Tuning a minibinder against an archaeal protein adenylyltransferase

This site on an archaeal protein adenylyltransferase sets aromatic and aliphatic side chains among aspartates and glutamates. A binder has to cover the greasy surface while accommodating carboxylates that are costly to take out of water. Nothing here has been made or assayed, and all structures and outcomes are computed.

Target sequence: MSTLEDLDKSKIINLLKTNKDKLKKYYVKQIGIFGSFSRGESTSKSDIDLLIEFEDGKKDYDNYIEVIFFLEKILQRDVDVVTFEALSPYMKSKIIEETHFEKF

Starting minibinder, 89 residues: HKHKVLPYREVEAQYDDNVILRLVIDNGETYLYIKFLDDDGNVIAERKHHLGGLLEFYLDEFDEAGDDDDAINEIILKMAIKAFELLNQ

The predicted pose of the binder on its target:
Amino acid sequence: MSTLEDLDKSKIINLLKTNKDKLKKYYVKQIGIFGSFSRGESTSKSDIDLLIEFEDGKKDYDNYIEVIFFLEKILQRDVDVVTFEALSPYMKSKIIEETHFEKF
Amino acid sequence: HKHKVLPYREVEAQYDDNVILRLVIDNGETYLYIKFLDDDGNVIAERKHHLGGLLEFYLDEFDEAGDDDDAINEIILKMAIKAFELLNQ
């Protein structure tokens, strides 16, 4: 099995789209890509910064953990998951401005 | 809600004869390390998972624990066990 060594923003978007039915099963409403992958500054060692919104009333630690493990599996890379509620008000506008969102 | 800022902390415990769990909280980030042992107790593999802001789901429990180290460690152990069990389903 080959390794995804040249992961970039476009490949991440495609993998998220390909797996949308499973992400919906975990109640994911949308995922944003930000950080080094969004800015085109990623390396082979970069974690993938993801902003996740769950459907109303469906954010809990089971869904949060299962989404992390699922994303690690399909992306073959460590992920840093942040929810909208975890963003500080100061950083919220800056992060959202650079974020590419995939909706499900 | 106010978020309690936790200093660096780690809790390690043997889950079963072949698995040791270690959960590390570092600068607000949560990491799960899993050591796999053979029957002689030798570490044969280790895995690391970055769990990010898992603390947000336990804020009330950490607030109730305050500065009680034993209570804090018990919460962290619960987090490690739960995450590992979700990984194996």

The binder meets the site with its fourth strand and two helices. Each variant carries one binder mutation and is compared with the parent, meaning the best design so far.

1. Lysine in place of His50 leaves the score about level, and the parent stays. On the fourth strand, histidine rests against the target's Asp80, and lysine keeps that contact while adding a salt bridge. Nearby, backbone hydrogen bonding to the target's Tyr64 shifts from binder Leu51 and Gly53 to Gly52, a rearrangement that may offset the new charge pair.

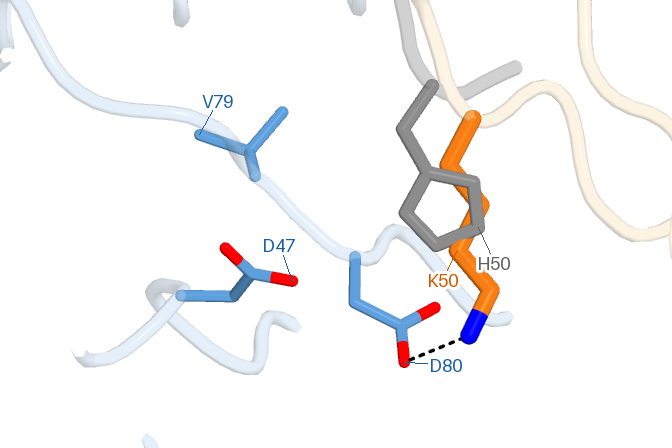
Lysine (orange) in place of His50 (gray), with target residues Asp47, Val79 and Asp80 in blue. In every panel, a dashed line is a polar contact in that particular model; the text follows the consensus of the predictions, so the two can differ.

2. With lysine in place of His49, the variant is predicted to bind more weakly and is set aside. This strand histidine lies against the target's Phe69 and hydrogen bonds to its Glu72. Lysine might seem a natural partner for a glutamate, but the variant cannot be placed reliably on the target, so a need for the ring is only a guess.

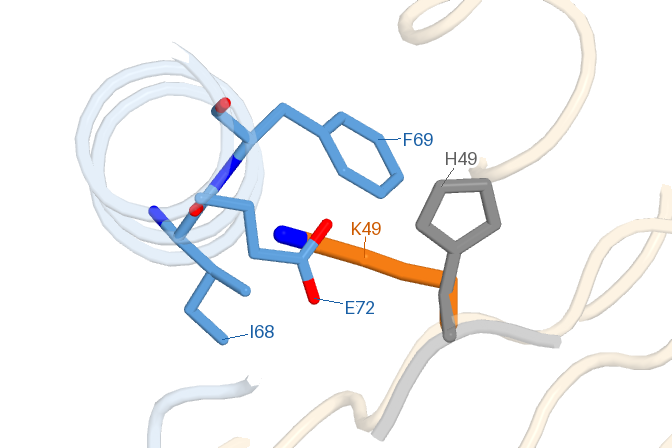
Lysine in place of His49, overlaid on the parent's pose beside target Ile68, Phe69 and Glu72.

3. Threonine in place of Leu51 is inferior by the score and is dropped. Leucine reaches from the strand to the target's Ile65 and Phe69, while its backbone hydrogen bonds to target Tyr64. The variant has no trustworthy modelled pose, though a shorter, more polar side chain would plausibly cover this hydrophobic patch less well.

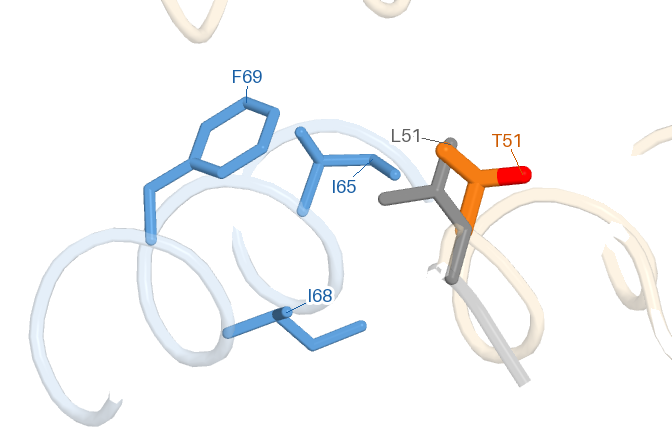
Threonine in place of Leu51, overlaid on the parent's pose beside target Ile65, Ile68 and Phe69.

4. Arginine in place of Lys82 is predicted to bind far more tightly, and this variant becomes the parent. From the second helix, either residue lies against the target's Tyr61 and forms a salt bridge with its Asp62. Elsewhere, binder Leu51 gains contact with target Ile68, and binder Gly53 loses its hydrogen bond to target Tyr64. These changes hardly explain so large a gain, but the flat guanidinium group may suit an adjacent ring and carboxylate better than an amine does.

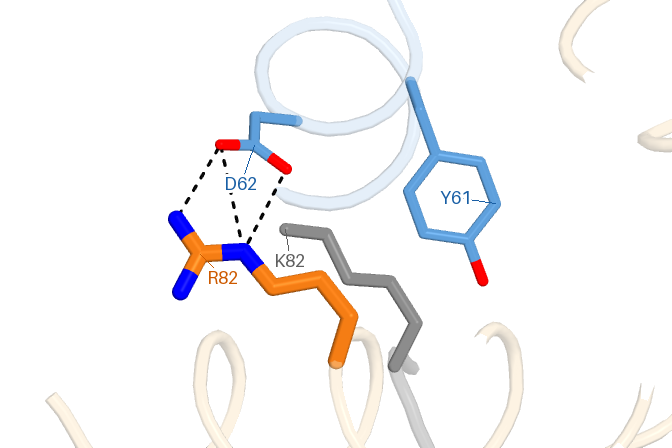
Arginine in place of Lys82, with target Tyr61 and Asp62.

5. Lysine in place of His50, now alongside binder Arg82, is superior by the score and is carried forward. In this parent, histidine hydrogen bonds to the target's Asp80, whereas lysine forms salt bridges with both Asp80 and the target's Asp47. The added partner, with no contacts lost elsewhere, may explain why a previously neutral mutation now helps.

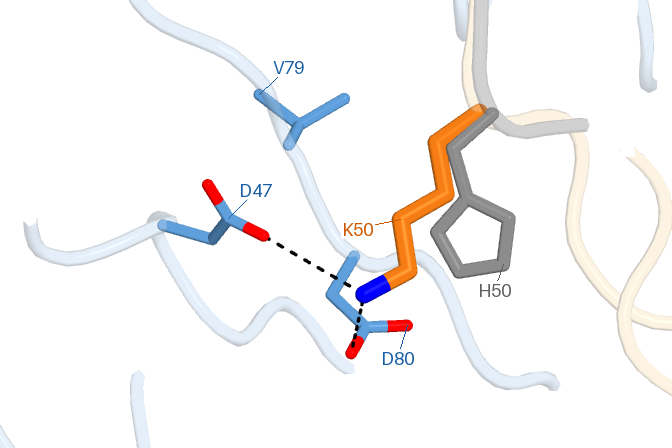
Lysine in place of His50, with target Asp47, Val79 and Asp80.

6. Putting isoleucine in place of Leu87 weakens predicted binding, so leucine stays. Both touch the target's Phe69 from the second helix, and the contacts do not explain the difference. Branching next to the backbone may make isoleucine a poorer fit in a helix.

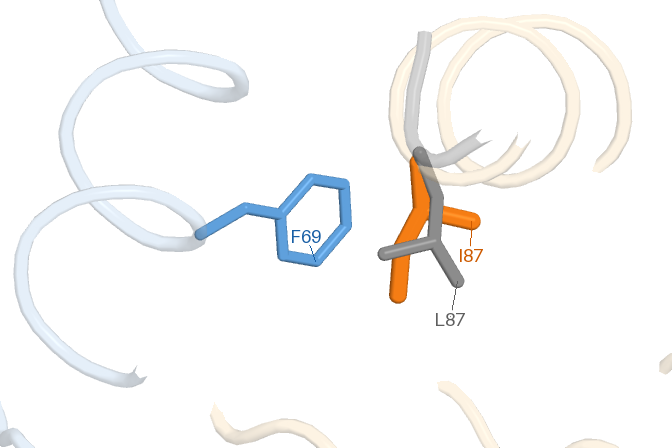
Isoleucine in place of Leu87, with target Phe69.

7. The variant with histidine in place of Arg82 is far inferior by the score and is discarded. Histidine still meets the target's Tyr61, but the salt bridge to its Asp62 becomes a hydrogen bond, and binder Lys50 loses its bridge to target Asp47. New backbone hydrogen bonds from binder Gly53 and Ala83 apparently cannot make up for the missing charge pairs.

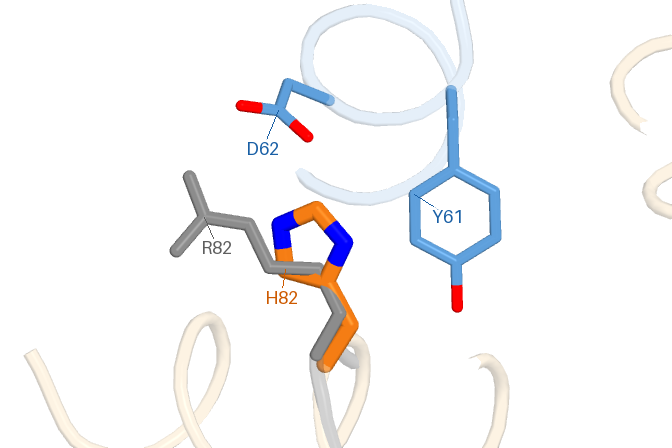
Histidine in place of Arg82, with target Tyr61 and Asp62.

8. Valine in place of Leu51 is predicted to bind far more weakly, and the parent stands. Valine retains contact with the target's Ile65 and Ile68 but no longer reaches its Phe69. The backbone hydrogen bond to target Tyr64 passes to binder Gly53. Since valine is also hydrophobic, the likely shortcoming is its length.

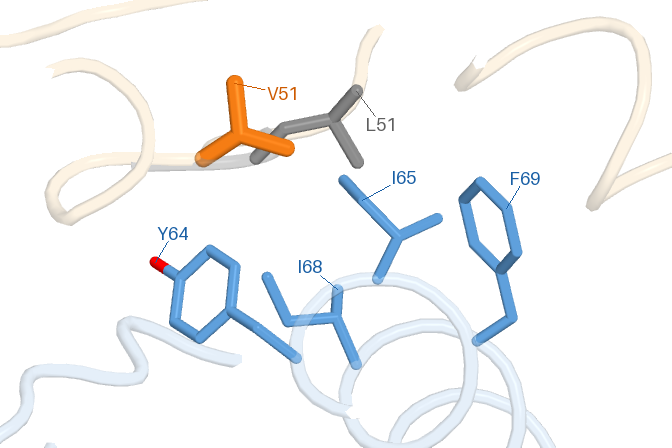
Valine in place of Leu51, with target Tyr64, Ile65, Ile68 and Phe69.

9. With alanine in place of Leu54, the variant is superior by the score and takes over as parent. Leucine, on the first helix, touches the target's Tyr61, Tyr64 and Ile65, while alanine keeps only the tyrosines. Binder Leu51 and Ala83 also lose contact with target Ile68 and Ile65, respectively, but binder Gly53 regains its backbone hydrogen bond to target Tyr64. The smaller residue may let the backbone settle more comfortably, outweighing the lost packing.

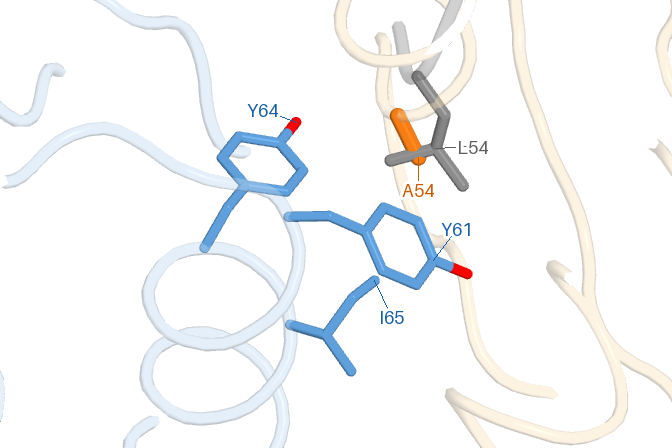
Alanine in place of Leu54, with target Tyr61, Tyr64 and Ile65.

10. Arginine in place of Gln89 makes little difference to predicted binding and is not kept. A hydrogen bond to the target's Glu66 becomes a salt bridge. At the end of the binder chain, mobility and exposure to water probably limit what such a pair is worth.

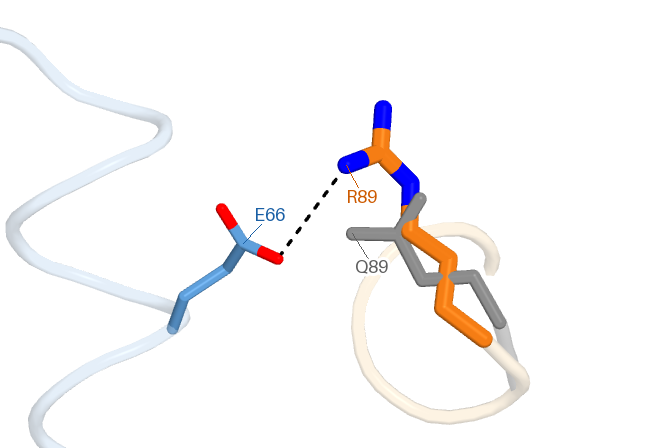
Arginine in place of Gln89, with target Glu66.

11. Phenylalanine in place of Leu51 roughly ties with the parent, which is retained. The ring keeps contact with the target's Ile65 and Phe69 and adds its Ile68, while this position's backbone hydrogen bond to target Tyr64 moves to binder Gly52. However, binder Ala54 leaves both target tyrosines, binder Lys50 loses target Asp47, and binder Glu56 nears the like charge of target Glu85. Broader coverage seems to be paid for by disturbed neighbours.

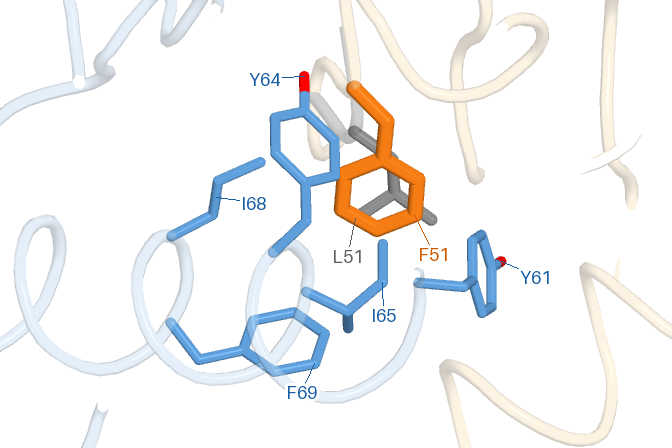
Phenylalanine in place of Leu51, with target Tyr61, Tyr64, Ile65, Ile68 and Phe69.

12. Methionine in place of His49 is inferior by the score, so histidine remains. Methionine preserves contact with the target's Phe69 but gives up both packing and hydrogen bonding with its Glu72. Binder Ala54 also loses touch with target Tyr64. Histidine's advantage may lie in serving an aromatic and an acidic neighbour at once.

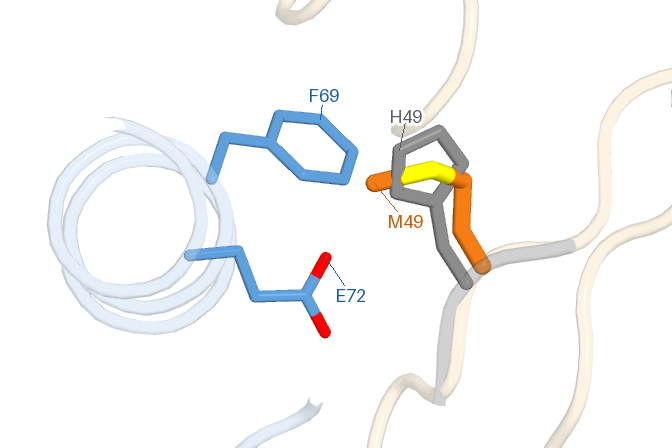
Methionine in place of His49, with target Phe69 and Glu72.

13. With methionine in place of Leu87, predicted binding is essentially unchanged, and so is the parent. Methionine also lies against the target's Phe69, although binder Ala54 loses contact with target Tyr61. Taken with the isoleucine result, this suggests that the position accepts hydrophobic side chains that do not branch beside the backbone.

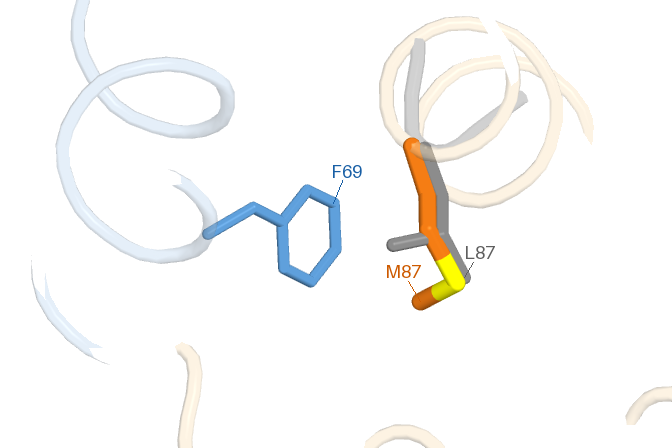
Methionine in place of Leu87, with target Phe69.

14. Tyrosine in place of Arg82 is predicted to bind more weakly and is left behind. Contact with the target's Tyr61 survives, but the salt bridge to its Asp62 disappears. As with histidine, a ring appears to be no substitute for positive charge here.

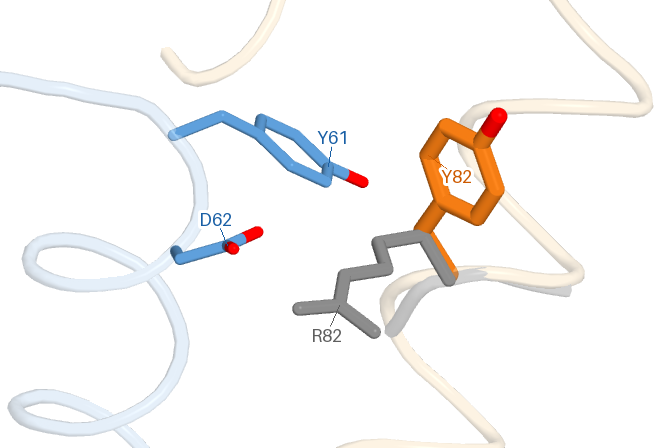
Tyrosine in place of Arg82, with target Tyr61 and Asp62.

15. Valine in place of Leu86 proves inferior by the score and is not adopted. Both residues contact the target's Asp62, Ile65 and Glu66 from the second helix. Binder Ala83 gains contact with target Ile65, while binder Ala54 parts from target Tyr61 and Tyr64. The shorter side chain may change how the helices sit, and valine is generally less suited to a helix.

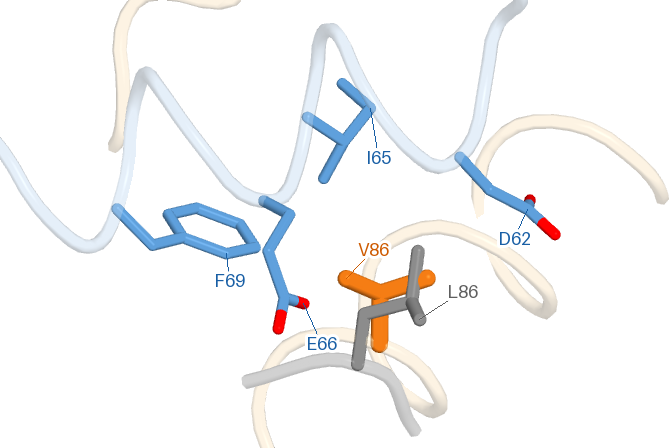
Valine in place of Leu86, with target Asp62, Ile65, Glu66 and Phe69.

16. Lysine in place of Glu56 scores about the same as the parent, which keeps its glutamate. The salt bridge from this first-helix position to the target's Lys59 is lost, and the new lysine only grazes target Ala86. Tolerance of a charge reversal suggests that this bridge contributes little.

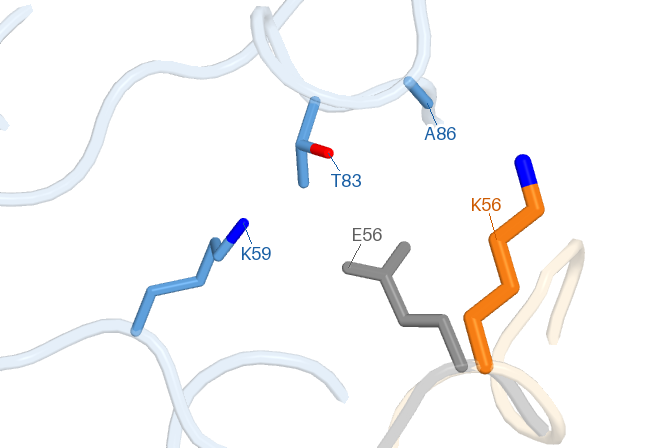
Lysine in place of Glu56, with target Lys59, Thr83 and Ala86.

The best design overall carries arginine in place of Lys82, lysine in place of His50 and alanine in place of Leu54. It is predicted to bind far more tightly than the starting design, and its interface is modelled with confidence.

Final sequence: HKHKVLPYREVEAQYDDNVILRLVIDNGETYLYIKFLDDDGNVIAERKHKLGGALEFYLDEFDEAGDDDDAINEIILKMAIRAFELLNQ

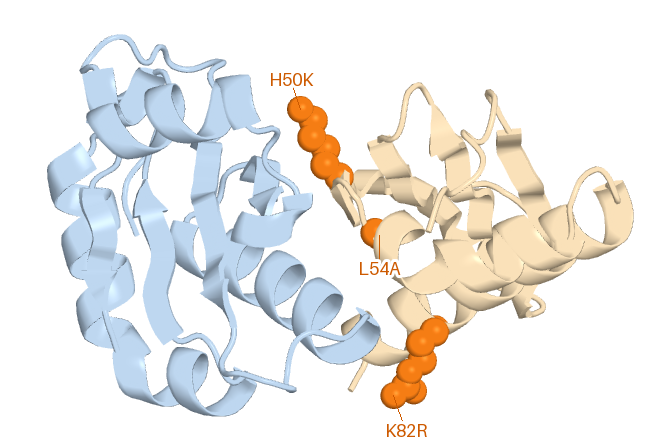
The whole final complex, with the target pale blue, the binder pale orange, and the side chains of binder Lys50, Ala54 and Arg82 as orange spheres.

Against this target, the predictions favor hydrophobic cover for the helix bearing Tyr61, Tyr64, Ile65 and Phe69. On the binder, that means leucine or phenylalanine at position 51, leucine at 86, leucine or methionine at 87, and a small alanine at 54. Binder Phe57 also lies against both tyrosines, though no variant tests it. Around this patch, the predictions favor binder Arg82 for target Tyr61 and Asp62, binder Lys50 (once Arg82 is present) for target Asp47 and Asp80, and binder His49 for target Phe69 and Glu72.

They disfavor side chains branched next to the backbone at binder positions 51, 86 and 87, uncharged rings at 82, and lysine or methionine at 49. Salt bridges from positions 56 and 89 appear to matter little, so the predicted value of a charge pair depends on where it sits.